# Designing a minibinder against ZapA

The target is cell division protein ZapA from Oscillospiraceae.

Target sequence: MANKLQVKICGQEYTLVSDDSREYMLEMADYVDRKMVAVKNQNNRLSTSMAAILVALNVADDMKHAEAKAKEALNSQAAEIALLKKKLDESAKKLAELQTNLSGTAGAPRQQPRQGSKK

Starting binder: PPPPPSLRLVLRLDDDETDIELVIDIVRDDREITVDVRVRDRAKGETRVLEIQAKASEKQSAADVAAVLLVLAVPAAKDDDERRLLLLAMLRAV

A model of the two together, with the target as the first chain:
Amino acid sequence: MANKLQVKICGQEYTLVSDDSREYMLEMADYVDRKMVAVKNQNNRLSTSMAAILVALNVADDMKHAEAKAKEALNSQAAEIALLKKKLDESAKKLAELQTNLSGTAGAPRQQPRQGSKK
Amino acid sequence: PPPPPSLRLVLRLDDDETDIELVIDIVRDDREITVDVRVRDRAKGETRVLEIQAKASEKQSAADVAAVLLVLAVPAAKDDDERRLLLLAMLRAV
């Protein structure tokens, strides 16, 4: 069901019809309004069409930078996970060594767990 | 330019892994301007539609209103390929 929403951009009312949530469309309209106002305040002789093009380029640039930043964060998280996995493996080996050193008083060796083969 | 009765822009990006078609319809009825943006991801068989309407004031041209409506569609682009097509369409419309 399409949502119908009225917003104001540079003092003009627009009707938006979209499947996106009203909250999302309000945020986008406000975002575009702020950029349009800023551009026209810096150069009050710009036509609305030229201001719109400049804002569209700026928005596209913002989205590209945000995507690059998100990719870098994901790569950094992946590297951190790999490091933590290595440290966990090292700790597991140290625990096994300590258990072996203590087993001289523990009695018979443990049976292997009856787990199925791992995939 | 004078306000046209309608304008359709069709742009396509057909690349190794990408098959995206962007269709923009701009329709004028008196002072009411409607912009319909359709993004078809043909590789995935998905279509997204954004429709935006506005009434041009006495001081605004239909082109100015259409330009603002198109800039509102930019955040709806989900990746860089869609953004490129949309920006190209805007430059051709203006």

All structures and binding effects here are computed predictions, not measurements.

## Glu51Phe, Val74Gln and Pro75Ser

Problem: Binder Glu51 pairs backbones with target Val17, Val74 packs against target Ala56 and Val59, and Pro75 contacts target Tyr24, Met28 and Val59. What do these mutations do?

Solution: Predicted binding is weaker than for the starting design, which remains the incumbent. No reliable pose emerges. Polar side chains at 74 and 75 may suit this nonpolar patch poorly.

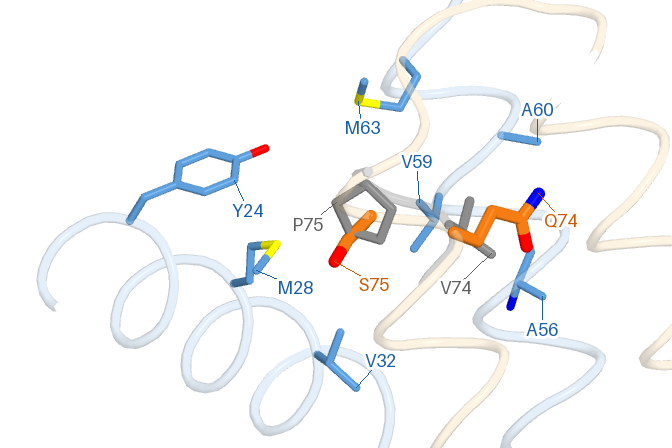
Pro75Ser and Val74Gln (old side chains gray, new orange) near target Tyr24, Met28, Ala56 and Val59 (blue). In every panel, a dashed line is a polar contact in that particular model; the description keeps to bonds found in a majority of the models.

## Leu50Ile, Asp64Ser and Met90Leu

Problem: Binder Leu50 rests on target Ser18, and Met90 on target Ala56. Binder Asp64 touches target Thr48 and hydrogen-bonds to Ser49. How does this mutant fare?

Solution: Predicted affinity falls, and the pose is uncertain. The shorter serine may miss aspartate's hydrogen bonds, though any of the mutations could be responsible.

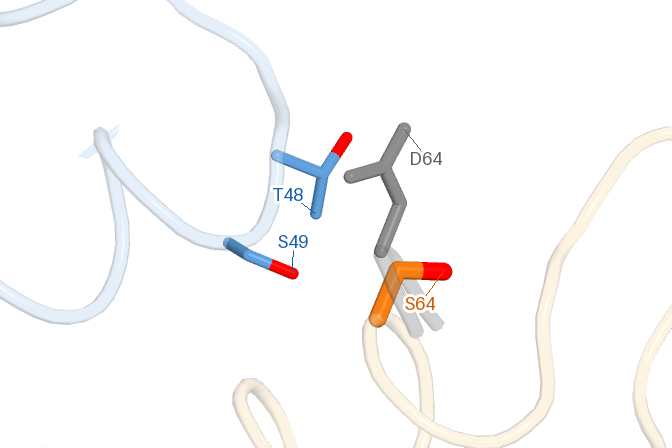
Asp64Ser beside target Thr48 and Ser49.

## Asp64Lys, Val68His and Met90Leu

Problem: Binder Asp64 bonds to target Ser49, Val68 packs against target Ile9 and Tyr14, and Met90 meets target Ala56. What follows from replacing them?

Solution: Predicted binding is reduced, with no dependable pose. Lysine cannot accept hydrogen bonds as aspartate does, and histidine brings polarity to a hydrophobic contact; either might contribute.

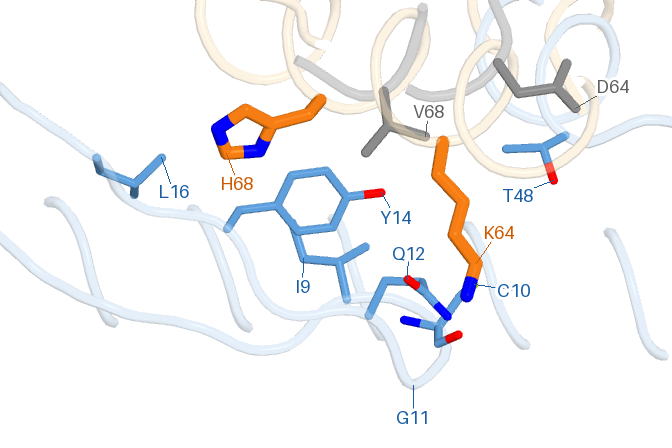
Val68His and Asp64Lys, overlaid on the earlier pose, near target Ile9, Tyr14 and Thr48.

## Lys78Ile

Problem: Binder Lys78, in a loop, only grazes target Glu67. Does isoleucine make a difference?

Solution: Predicted affinity falls, and the binder cannot be placed confidently. So slight a contact does not explain the loss.

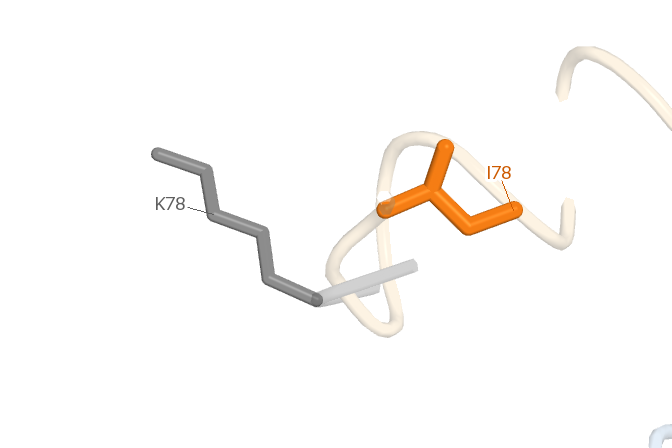
Lys78Ile, overlaid on the earlier pose, with no target residue close enough to draw.

## Val71Ile

Problem: Binder Val71, in the first helix, packs against target Val32, Val55 and Ala56. What does an extra methylene do?

Solution: The mutant has weaker predicted binding and an unreliable pose. Isoleucine is still hydrophobic, so its particular shape may be the difficulty.

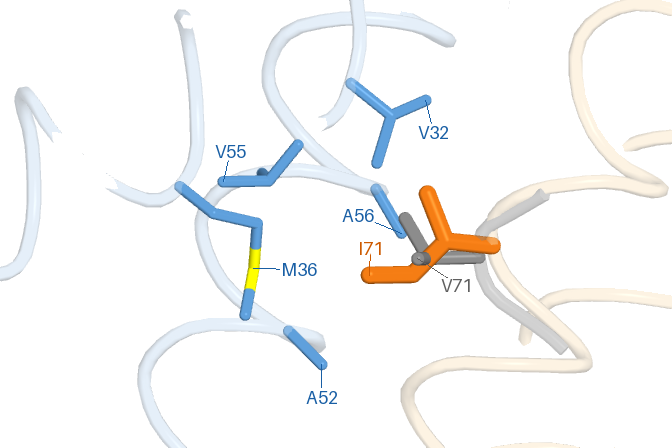
Val71Ile among target Val32, Met36, Val55 and Ala56.

## Asp64Thr, Ala77Lys and Leu87Met

Problem: Binder Asp64 bonds to target Ser49, Ala77 brushes target Met63, and Leu87 lies on target Ala56, Leu57 and Ala60. How do the replacements compare?

Solution: Predicted binding is reduced, without a trustworthy pose. Losing Asp64 is again a plausible cause, but it is never tested alone.

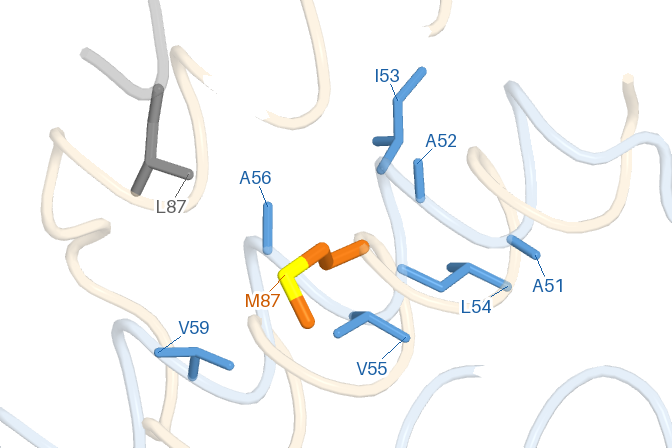
Leu87Met, overlaid on the earlier pose, near target Ile53, Ala56 and Val59.

## Val74Thr and Pro75Asp

Problem: Binder Val74 contacts target Ala56 and Val59, while Pro75 contacts target Tyr24, Met28 and Val59. What happens with a hydroxyl and a carboxylate here?

Solution: Predicted affinity falls, and the pose is doubtful. Burying these groups against nonpolar side chains would probably be costly.

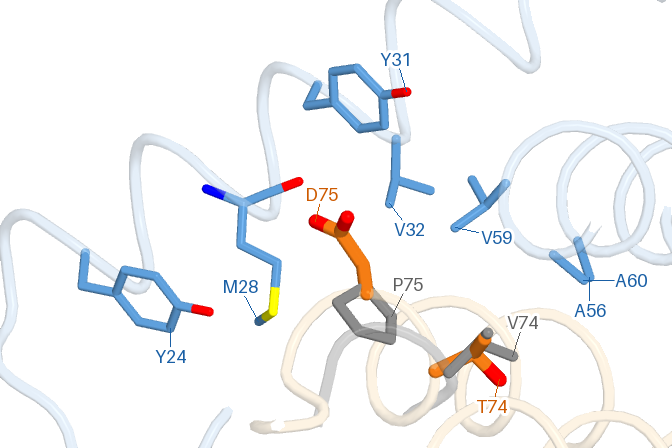
Pro75Asp and Val74Thr near target Tyr24, Met28, Ala56 and Val59.

## Leu50Met and Ala76Ser

Problem: Binder Leu50 packs against target Ser18, and Ala76 skims target Tyr24. Do these mutations matter?

Solution: Predicted binding is essentially unchanged, so the starting design stays. Met50 makes no lasting contact and Ser76 only brushes target Asp20, suggesting that both positions are peripheral.

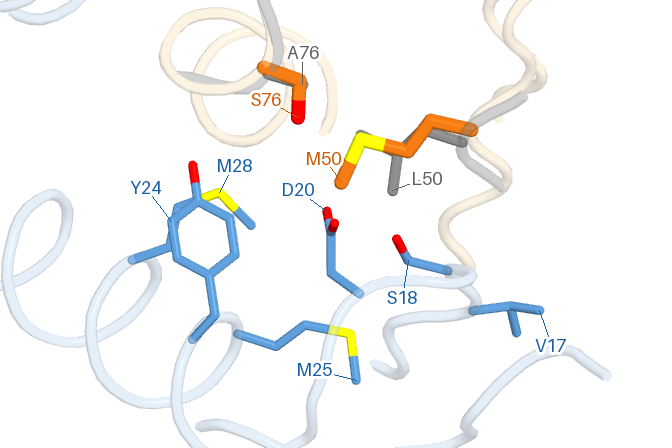
Leu50Met and Ala76Ser near target Ser18, Asp20 and Tyr24.

## Arg83His and Leu88Glu

Problem: In the binder's second helix, Arg83 packs against target Ala60 and Met63 and forms a salt bridge with Glu67. Binder Leu88 has no stable target contact. What is the effect?

Solution: Predicted affinity rises, and this mutant becomes the incumbent. His83 loses the salt bridge but keeps the packing and hydrogen-bonds to the backbone of target Ala56. Binder Met90 gains contact with target Ile53, while Glu88 stays off the interface. The compact ring may fit more snugly, though neither mutation is isolated.

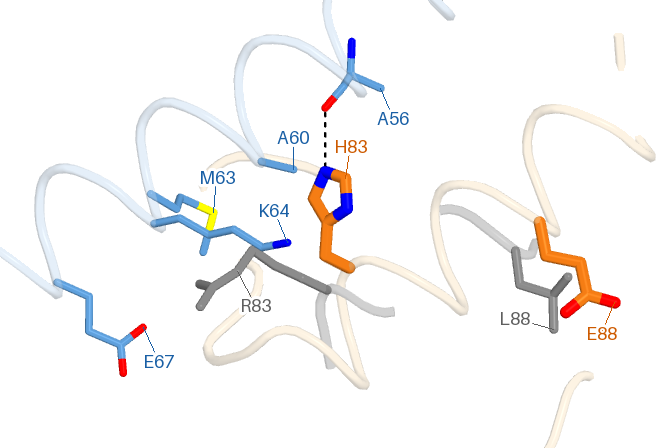
Arg83His and Leu88Glu with target Ala56, Ala60, Met63 and Glu67.

## Ile52Phe

Problem: Binder Ile52, on the strand that pairs with the target, touches target Leu16. How does an aromatic ring fare?

Solution: Predicted binding is stronger, and Phe52 is carried forward. It keeps target Leu16 and reaches Met25 and Met28, probably filling hydrophobic space that isoleucine leaves empty.

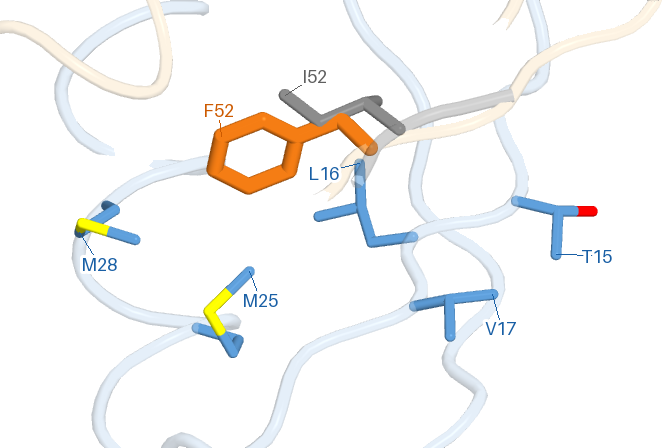
Ile52Phe beside target Leu16, Met25 and Met28.

## Gln60Arg

Problem: In the incumbent, binder loop residue Gln60 rests on target Gln12 and hydrogen-bonds to Tyr14. What does arginine do?

Solution: Predicted affinity falls. Arg60 trades those contacts for a hydrogen bond to the backbone of target Glu13. The longer, charged side chain may fit this strand edge less well.

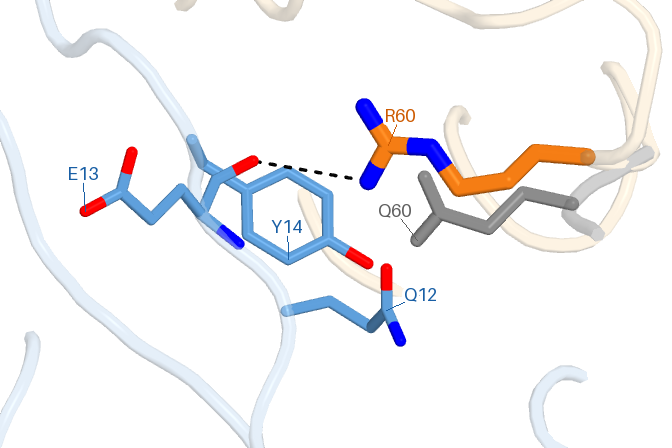
Gln60Arg near target Gln12, Glu13 and Tyr14.

## Val49Asn, Val71Leu and Pro75Val

Problem: Binder Val49 has no lasting target contact. In the incumbent, Val71 packs against target Ala52, Val55 and Ala56, and Pro75 against target Tyr31. What comes of changing all three?

Solution: Predicted binding is greatly improved, making this the incumbent. Leu71 adds target Val32 and Met36, Val75 adds target Met28 and Val32, and Asn49 grazes target Ser18 and Asp19. Binder Arg48 gains a salt bridge to target Asp20, and binder Glu51 regains backbone pairing with target Val17.

Fuller hydrophobic packing is a likely reason, though the credit cannot be divided. Leucine branches farther from the backbone than isoleucine, which may suit position 71.

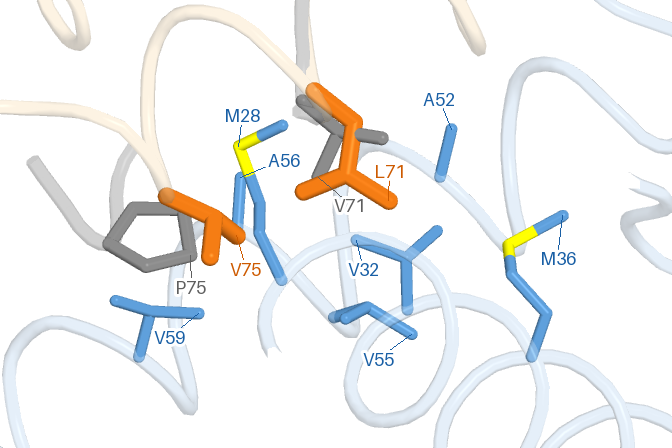
Val71Leu and Pro75Val against target Met28, Val32, Met36 and Val55.

## Ala63Asp

Problem: Binder Ala63 hydrogen-bonds through its backbone to target Ser49. What does an added charge do?

Solution: Predicted affinity holds about level, and the incumbent stays. Asp63 only skims target Ser49, so the original bond may contribute little.

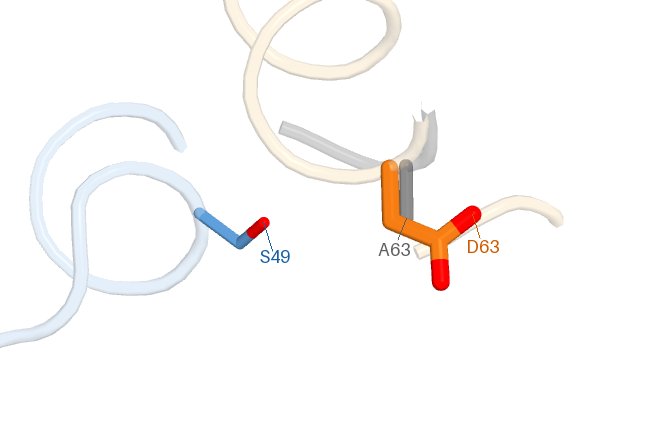
Ala63Asp beside target Ser49.

## Gln60Arg and Val74Ile

Problem: Binder Gln60 packs against target Gln12, while Val74 now lacks a stable target contact. How does this pair perform?

Solution: Predicted binding is much weaker, with no credible pose. Arg60 is suspect given its earlier result, but Ile74 may contribute.

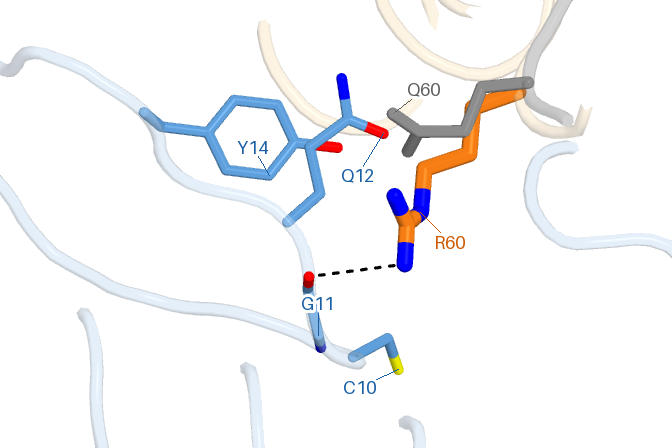
Gln60Arg near target Cys10, Gln12 and Tyr14.

## Leu50Met and Gln60Arg

Problem: Binder Leu50 brushes target Val17, Ser18 and Asp20, and Gln60 rests on target Gln12. What does this combination do?

Solution: Predicted affinity falls sharply. Met50 remains peripheral. Arg60 hydrogen-bonds to target Gln12 and the Cys10 backbone, while binder Ala63 loses its bond to target Ser49. Since Leu50Met appeared in a neutral mutant, arginine is the likelier cause, despite its new bonds.

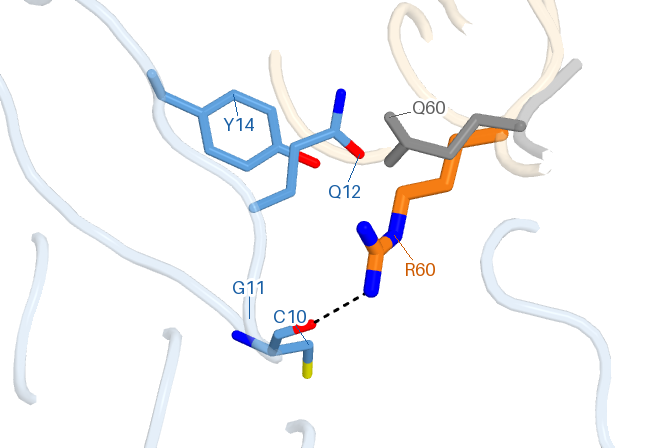
Gln60Arg with target Cys10, Gly11, Gln12 and Tyr14.

## Gln53Glu, Asp79Asn and Val94Ser

Problem: Binder Gln53 pairs backbones with target Thr15, Asp79 has no persistent contact, and Val94 packs against target Ile53. What do these mutations change?

Solution: Predicted binding is about the same, so none is kept. Glu53 preserves the pairing, Asn79 stays uninvolved, and Ser94 only grazes target Ile53. New packing by binder Val74 and Leu91 may offset losses, including binder Arg48's salt bridge.

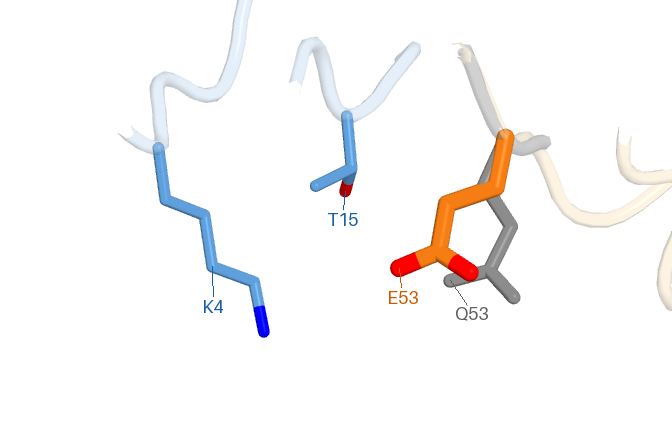
Gln53Glu near target Lys4 and Thr15.

## Val75Gly and Ala76Pro

Problem: Binder Val75 packs against target Met28, Tyr31 and Val32, while Ala76 lightly touches target Tyr24 and Met28. How do glycine and proline fare?

Solution: Predicted binding is greatly reduced. Gly75 merely brushes target Val59, Pro76 rests on target Tyr24, and the strand pairing shifts. Removing valine probably leaves a cavity, and both new residues can destabilize a helix.

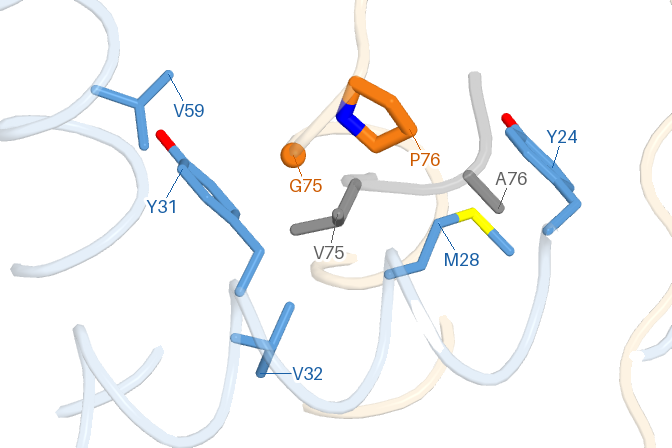
Val75Gly and Ala76Pro near target Tyr24, Met28, Tyr31 and Val32.

## The resulting design

The best design carries Val49Asn, Ile52Phe, Val71Leu, Pro75Val, Arg83His and Leu88Glu. Its predicted binding is far stronger than the starting design's, and its interface is modelled confidently.

Final binder: PPPPPSLRLVLRLDDDETDIELVIDIVRDDREITVDVRVRDRAKGETRNLEFQAKASEKQSAADVAAVLLLLAVVAAKDDDEHRLLLEAMLRAV

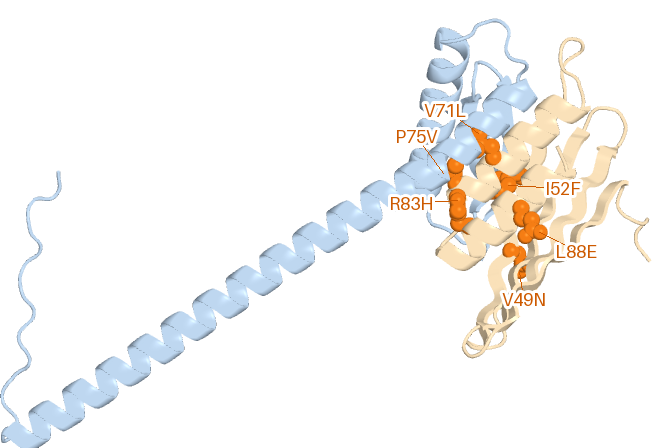
The final complex, with the target pale blue, the binder pale orange and mutated side chains as orange spheres.

## What ZapA wants from a binder

The predictions favor a strand paired with target Thr15 and Val17 through the backbones of binder residues 53 and 51, with an aromatic Phe52 reaching target Leu16 and Met28.

They also favor hydrophobic side chains at binder 68, 69, 71, 72 and 75, covering target Ile9, Tyr14 and the helical surface around Val32, notably leucine at 71 and valine at 75. In the second helix, binder His83, Leu87 and Met90 cover the target face from Ala52 to Met63. At the margins, they favor keeping binder Asp64 to accept hydrogen bonds from target Ser49, and Gln60 against target Gln12.

Arg60, Ile71 and Ile78 each lower predicted affinity alone. Replacing Asp64, placing polar residues at 68, 74 or 75, and introducing Gly75 with Pro76 also look best avoided, though that evidence comes only from combined mutations.